Target, a bacterial cupin domain-containing protein: MEVIHFSDCDAVAVEQFPFKGTMRKVVGTSVRWLSRAGDDGHGNAEYGLRHFTVEPGGEIPIHNHFYHQTMYILTGRFECWRFDGETEKLLEKREVGPGDSVYIPSLEAHGMRNVGTEPATFLCCIANVYEGQE

Starting minibinder: GLSRRTIYIFRRAIEALKKAKLSSEDYAIADFLRGFVPKNKELSDDDKDAIFDALDKKDWKRVVELLEALVNQ

The predicted pose of the binder on its target:
Amino acid sequence: MEVIHFSDCDAVAVEQFPFKGTMRKVVGTSVRWLSRAGDDGHGNAEYGLRHFTVEPGGEIPIHNHFYHQTMYILTGRFECWRFDGETEKLLEKREVGPGDSVYIPSLEAHGMRNVGTEPATFLCCIANVYEGQE
Amino acid sequence: GLSRRTIYIFRRAIEALKKAKLSSEDYAIADFLRGFVPKNKELSDDDKDAIFDALDKKDWKRVVELLEALVNQ
Repeated sequence: MEVIHFSDCDAVAVEQFPFKGTMRKVVGTSVRWLSRAGDDGHGNAEYGLRHFTVEPGGEIPIHNHFYHQTMYILTGRFECWRFDGETEKLLEKREVGPGDSVYIPSLEAHGMRNVGTEPATFLCCIANVYEGQE
Repeated sequence: GLSRRTIYIFRRAIEALKKAKLSSEDYAIADFLRGFVPKNKELSDDDKDAIFDALDKKDWKRVVELLEALVNQ
């Protein structure tokens, strides 16, 4: 059993995310890893858990990834976006706040912005592809 | 041989590359492989080099061929 308070984790600035072979600028965003999925020697680690902070007017631009993820909003207000991954056209937007859960399917183009006046935060759970040993 | 975890991951990547209809999907799967392959302790250096060469050339068919060969060992 490991117990970590998020404030004891280092906040790392998120500068950019890849999308369609380019790097897209991230604004006013930092991440704390609360847990990591992967090669920790404990066997069936199947997910990573991250804590994100986005400053007022901060933005996570259009991007996608092979992993699917769920975001759980802790504080503040976000506008979440779904895009057409080819044309980059906005297909859907939703305002979300504390207690809302946002699921992003694998490869779906998405982004978000802090639309409040205070720092906004969310948990992000990413699914790693992992199967136990036989 | 490869672990069940690595085989499963590669089979998912193969299926996704074969089904991909958008360049954004190909690039996202490729970005995943660029993170996963170097950290994998089961692959030979030659296999890693071949995969990276195909990824750098955006030769998705070649990536699929290389991964298929590995999972079918």

All structures and binding changes here are computed rather than measured, reflecting how a structure prediction model rates each mutant's interface.

Problem: The first mutant changes the binder's R to Y at position 4 and L to N at position 22. R4, in helix 1, has no steady target contact, while loop residue L22 rests against target G85 and E86. How does binding respond?

Solution: Computed binding goes up, and this mutant becomes the current lead. Y4 makes no lasting contact, N22 keeps target E86, and the binder shifts, bringing its F32 against target Y130. That aromatic contact may help, but this mutant alone cannot separate the two mutations.

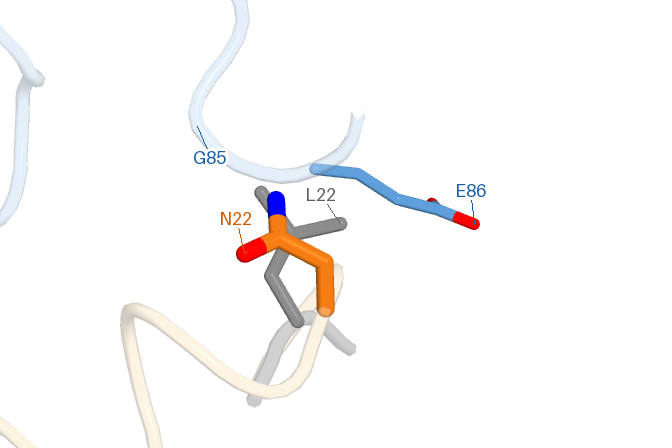
L to N at position 22 beside target G85 and E86, with the old side chain gray, the new one orange and target residues blue. Each close-up shows one of several predicted models, with close polar atoms joined by dashes; the discussion ignores those that don't recur across predictions.

Problem: Binder R5 grazes target A45 and Q133, and F32 in helix 2 lies against target F66 and Y130. What follows from R to E at position 5 with F to D at position 32?

Solution: Computed binding falls sharply, so the lead stands. E5 has no steady contact, while D32 stays by both rings and hydrogen-bonds to the backbone of target F66 and Y67. Burying a charge among aromatics is probably costly, though E5 may contribute.

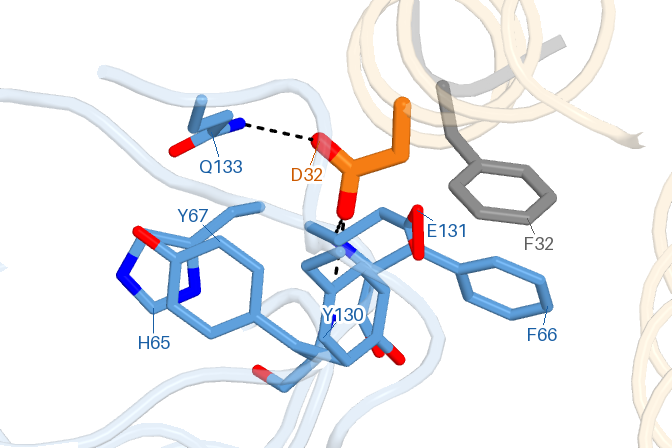
F to D at position 32, with target F66, Y67 and Y130.

Problem: Binder S24, in helix 2, sits against target F19, K20 and G85 and makes a backbone hydrogen bond to N64. What does S to L at position 24 do?

Solution: It sends computed binding far down. Leucine touches the same residues but lacks the hydrogen bond, and binder I29 loses target L107. The site seems too tight for it.

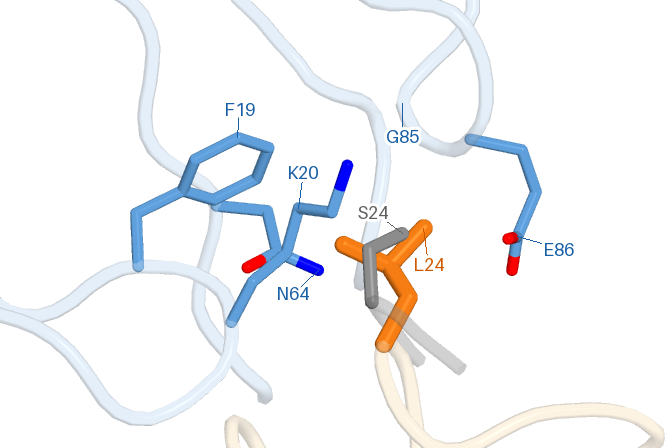
S to L at position 24 among target F19, K20, N64 and G85.

Problem: Farther along helix 2, F36 touches target G132. What about F to T at position 36?

Solution: Computed binding holds about level, and the lead keeps F36. The binder shifts and threonine finds no steady partner, suggesting that the G132 contact is dispensable.

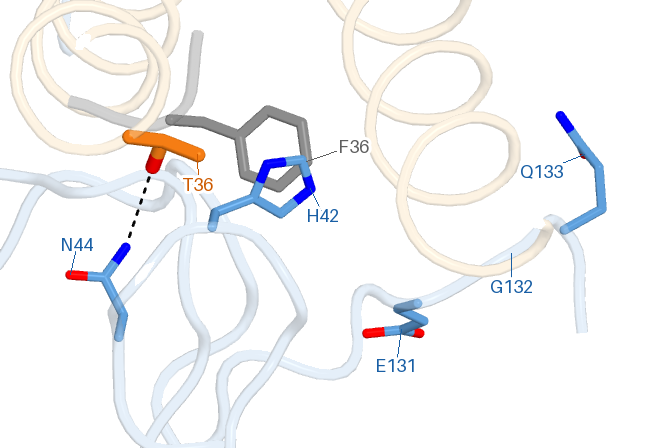
F to T at position 36 near target E131, G132 and Q133.

Problem: Binder I29, in helix 2, meets the target's hydrophobic F66 and L107. How does I to Y at position 29 fare?

Solution: Computed binding drops steeply. Tyrosine keeps both partners, but the binder moves, and its A16, N22 and F32 lose target F66, E86 and Y130, respectively. The larger ring probably pries the surfaces apart.

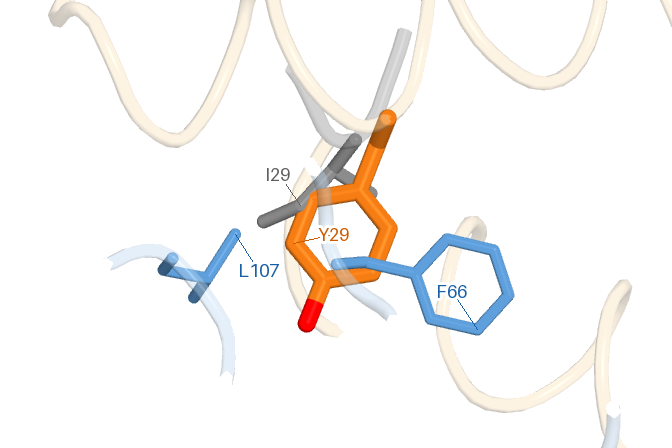
I to Y at position 29, with target F66 and L107.

Problem: The next mutant pairs S to H at position 24 with I to M at position 29. The serine contacts target F19, K20, N64 and G85, and the isoleucine F66 and L107. Which way does binding move?

Solution: Far down, in the prediction. H24 adds hydrogen bonds to target E86, but M29 loses target L107, and binder A13 and A16 leave target F66. The added polar contacts apparently cannot make up for disturbed packing.

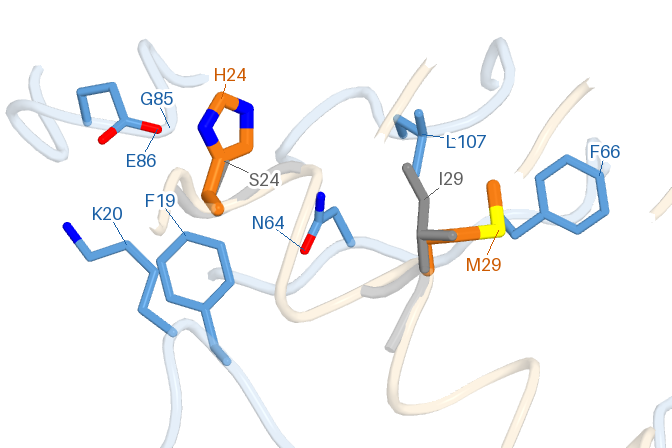
S to H at position 24 and I to M at position 29, with target F66, E86 and L107.

Problem: Starting from those same contacts, what happens with S to N at position 24 and I to V at position 29?

Solution: Computed binding goes down, though less severely. N24 hydrogen-bonds to target N64 and E86, while V29 keeps target F66 but misses L107. Either crowding at 24 or shorter reach at 29 could be responsible.

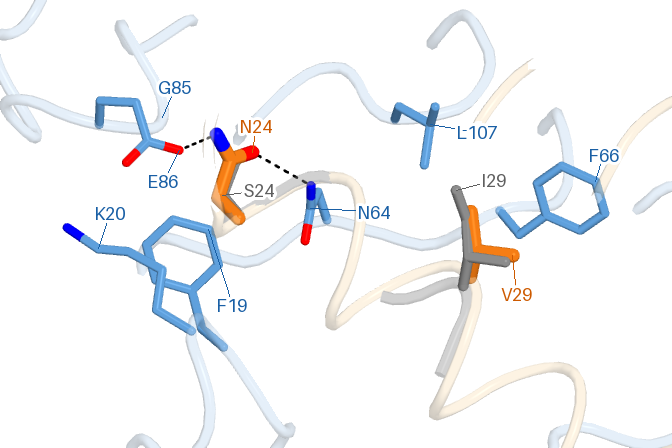
S to N at position 24 and I to V at position 29, with target N64, F66, E86 and L107.

Problem: K41, in a binder loop, just brushes target E134. Does K to R at position 41 matter?

Solution: Computed binding is essentially unchanged, and the lead keeps K41. Arginine preserves the charge and forms no stable contact, as might be expected at the interface's edge.

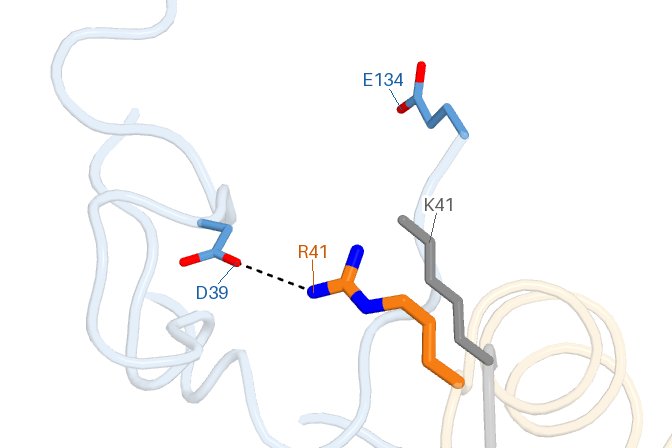
K to R at position 41, with target D39 and E134.

Problem: Binder A13, in helix 1, lies against target F66. What is the effect of A to M at position 13?

Solution: Computed binding declines. Methionine still touches target F66, while binder A16 no longer does. There may be little room for a long side chain beside this ring.

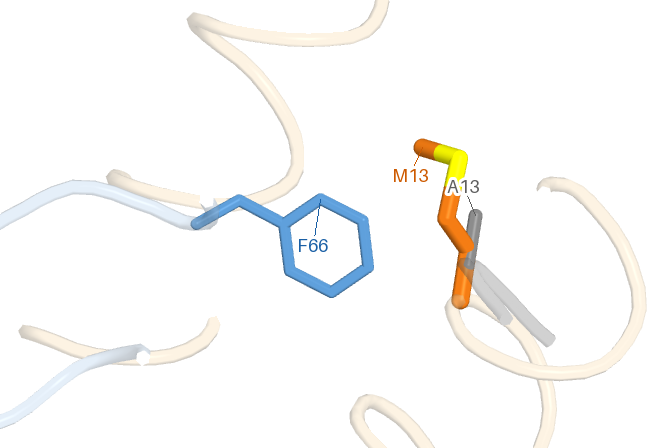
A to M at position 13 beside target F66.

Problem: R5, in binder helix 1, only skims target A45 and Q133. What comes of R to N at position 5?

Solution: Computed binding rises, and N5 joins Y4 and N22 in the current lead. Asparagine settles against target V129. Binder I9 gains target F66 as A16 loses it, and N22 gains target G85. A compact polar residue plausibly lets helix 1 seat better.

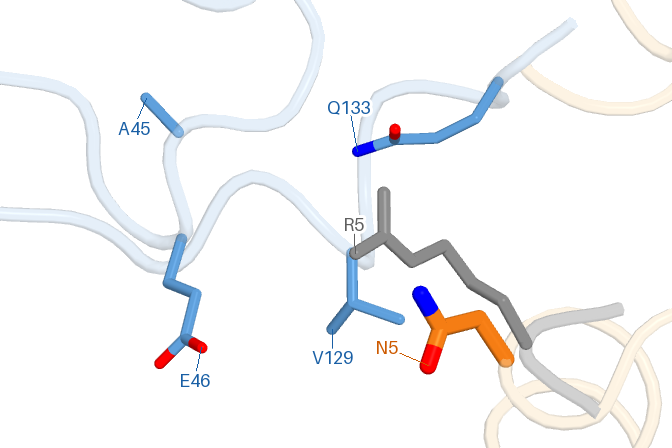
R to N at position 5, with target A45, V129 and Q133.

Problem: Binder A16, in helix 1, now has only glancing contact with target F66 and L107. How does A to L at position 16 turn out?

Solution: Computed binding goes down. Leucine reaches target F66, but binder N22 loses target G85 and E86, and a backbone hydrogen bond to E86 passes from binder S23 to S24. The extra bulk seems to unsettle the neighboring loop.

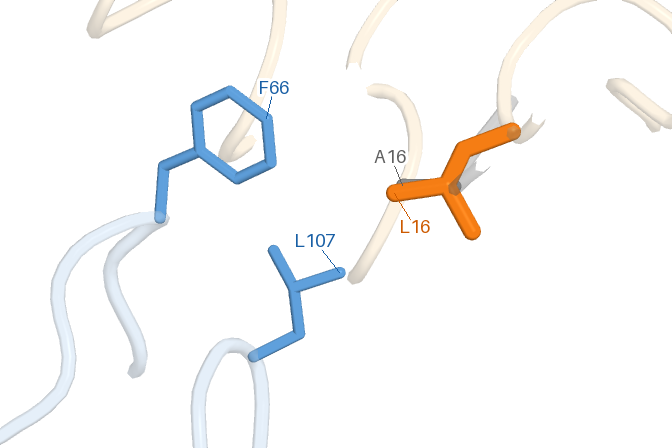
A to L at position 16 near target F66 and L107.

Problem: The binder's loop residue N22 contacts target G85 and E86. What if N to L at position 22 restores the original residue?

Solution: The reversal lowers computed binding. Leucine retains only E86. This isolates a benefit of asparagine in the current lead, perhaps because a small amide suits a glycine and an acidic neighbor better than a hydrocarbon does.

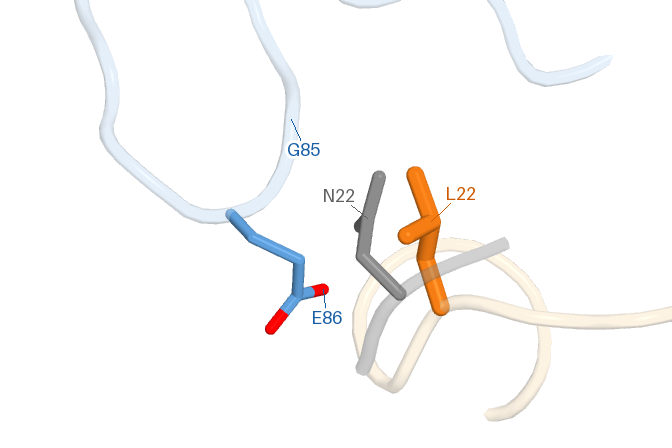
N to L at position 22 beside target G85 and E86.

Problem: Binder N5 rests on the target's hydrophobic V129. What does N to M at position 5 bring?

Solution: A drop in computed binding. Methionine also touches V129, but binder I9 loses target F66 and Y130, and N22 loses target G85. Like arginine, it may be too long for helix 1 to sit well.

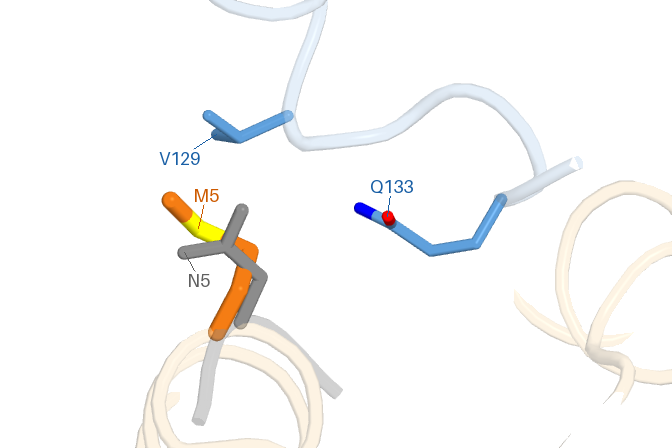
N to M at position 5, with target V129 and Q133.

Problem: Binder F36 still lies on target G132. How does binding respond to F to K at position 36?

Solution: Computed binding decreases. Lysine only grazes target N128, and the binder shifts, taking N5 off target V129 and both I9 and A13 off target F66. Since threonine is tolerated in the earlier lead, lysine's charge or length is a likelier cause than the missing ring.

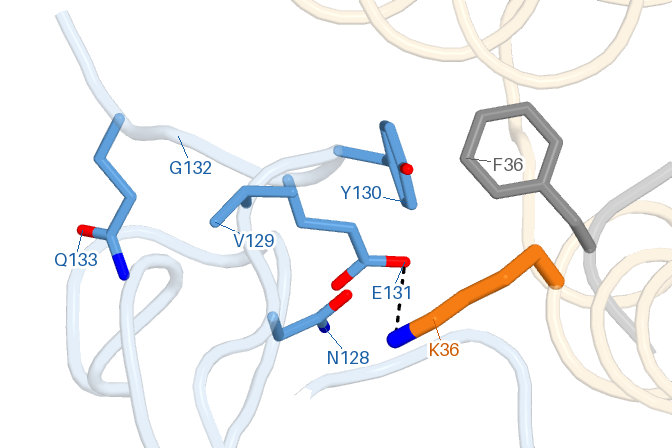
F to K at position 36 near target N128, V129 and G132.

Problem: Binder N22 touches target G85 and E86, and E25 in helix 2 touches target L107. What results from N to L at position 22 with E to Y at position 25?

Solution: Computed binding stays about the same, and neither mutation is kept. L22 holds target E86, Y25 lies on target L107, and binder R12 and S24 gain hydrogen bonds to target S106 and E86, respectively. Because L22 alone is unfavorable, tyrosine appears to compensate.

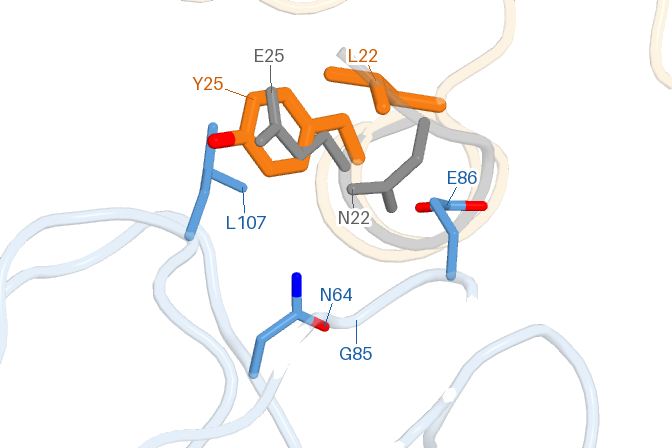
E to Y at position 25 and N to L at position 22, with target G85, E86 and L107.

Problem: Binder D31, in helix 2, meets target P18, and loop residue E42 brushes target Q133. What about D to Y at position 31 with E to N at position 42?

Solution: Computed binding goes down. Y31 keeps target P18 and N42 skims target E134, but binder N5 loses target V129 and I9 loses target F66. Looser helix 1 packing may explain the decline, which cannot be assigned to either mutation.

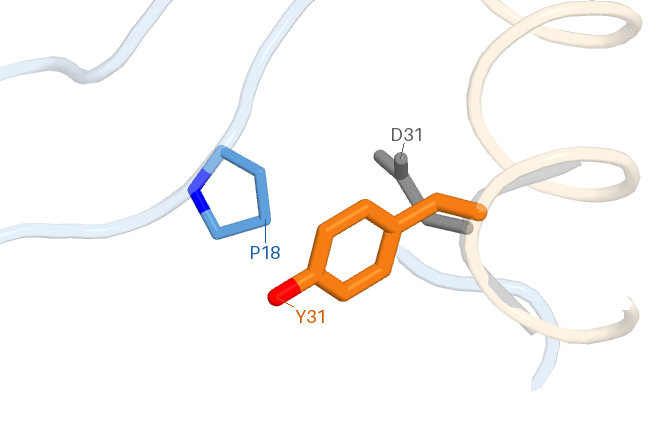
D to Y at position 31 beside target P18.

Problem: Binder A28, in helix 2, sits against target H65. What does adding a hydroxyl, through A to S at position 28, do?

Solution: Computed binding plunges. Serine keeps H65 and hydrogen-bonds to target N64, and binder K39 gains a salt bridge to target E134. However, binder S23 loses a hydrogen bond to target E86, and D31 leaves target P18. A hydroxyl may be costly to bury here, though the contacts hardly explain so large a loss.

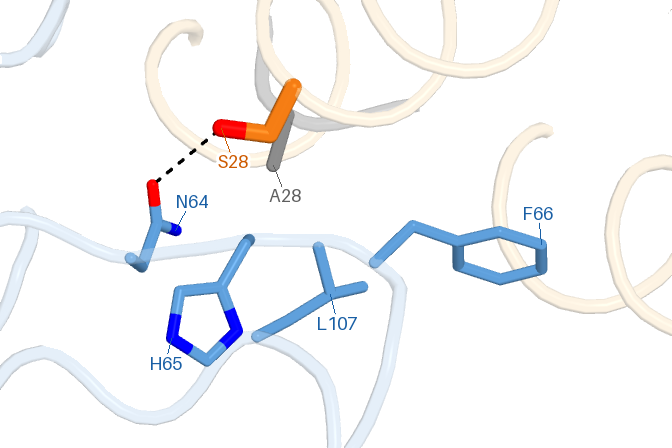
A to S at position 28, with target N64, H65 and F66.

Problem: Binder R12, in helix 1, lightly touches target F66, H68 and Y130, while Y27 in helix 2 covers target K20 and G21. What follows from R to Q at position 12 with Y to E at position 27?

Solution: Computed binding ends up much lower. Q12 grazes only target F66, E27 loses target G21, and binder N5, I9 and N22 each give up a contact. Losing tyrosine's flat surface may matter, but neither mutation is tested alone.

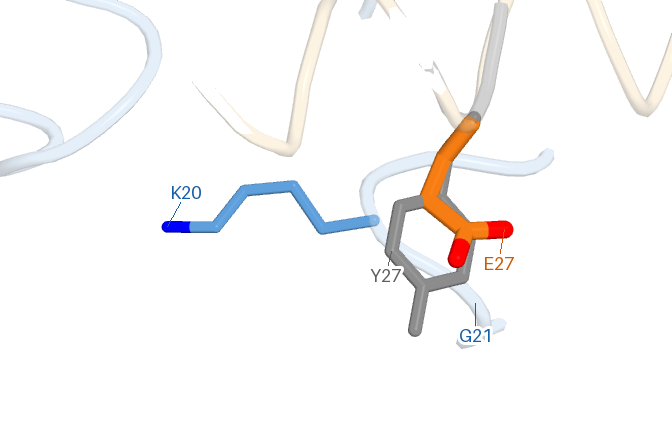
Y to E at position 27 beside target K20 and G21.

The best design overall carries R to Y at position 4, R to N at position 5 and L to N at position 22. Its interface is confidently predicted, and its computed binding is far above the starting design's.

Final sequence: GLSYNTIYIFRRAIEALKKAKNSSEDYAIADFLRGFVPKNKELSDDDKDAIFDALDKKDWKRVVELLEALVNQ

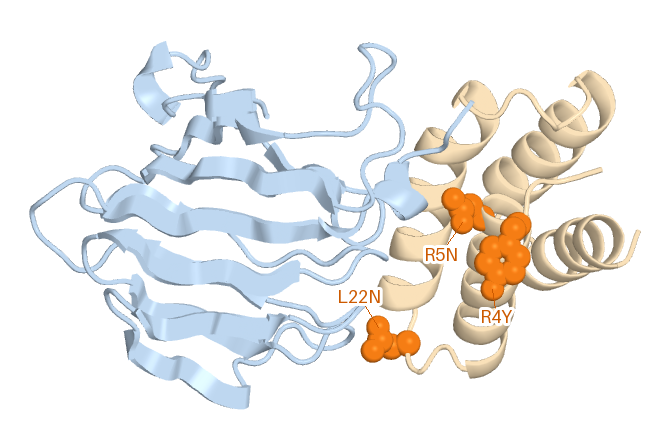
The final complex, with the target pale blue, the binder pale orange and side chains that differ from the start as orange spheres.

The predictions favor a binder that covers target F66, L107, V129 and Y130 with closely fitting hydrophobic side chains, here I9, I29 and F32. They favor small residues around that core, with alanine at binder positions 13, 16 and 28 and serine at 24, and possibly an aromatic at 27 over target K20 and G21. Asparagine is the preferred residue among those tried at binder position 5, beside target V129, and at 22, beside target G85 and E86.

Binder positions 25, 36 and 41 allow some variation. The predictions disfavor added bulk at 13, 16, 24 and 29, a hydroxyl at 28, lysine at 36 and probably acidic residues at 27 and 32, even when the change brings new hydrogen bonds.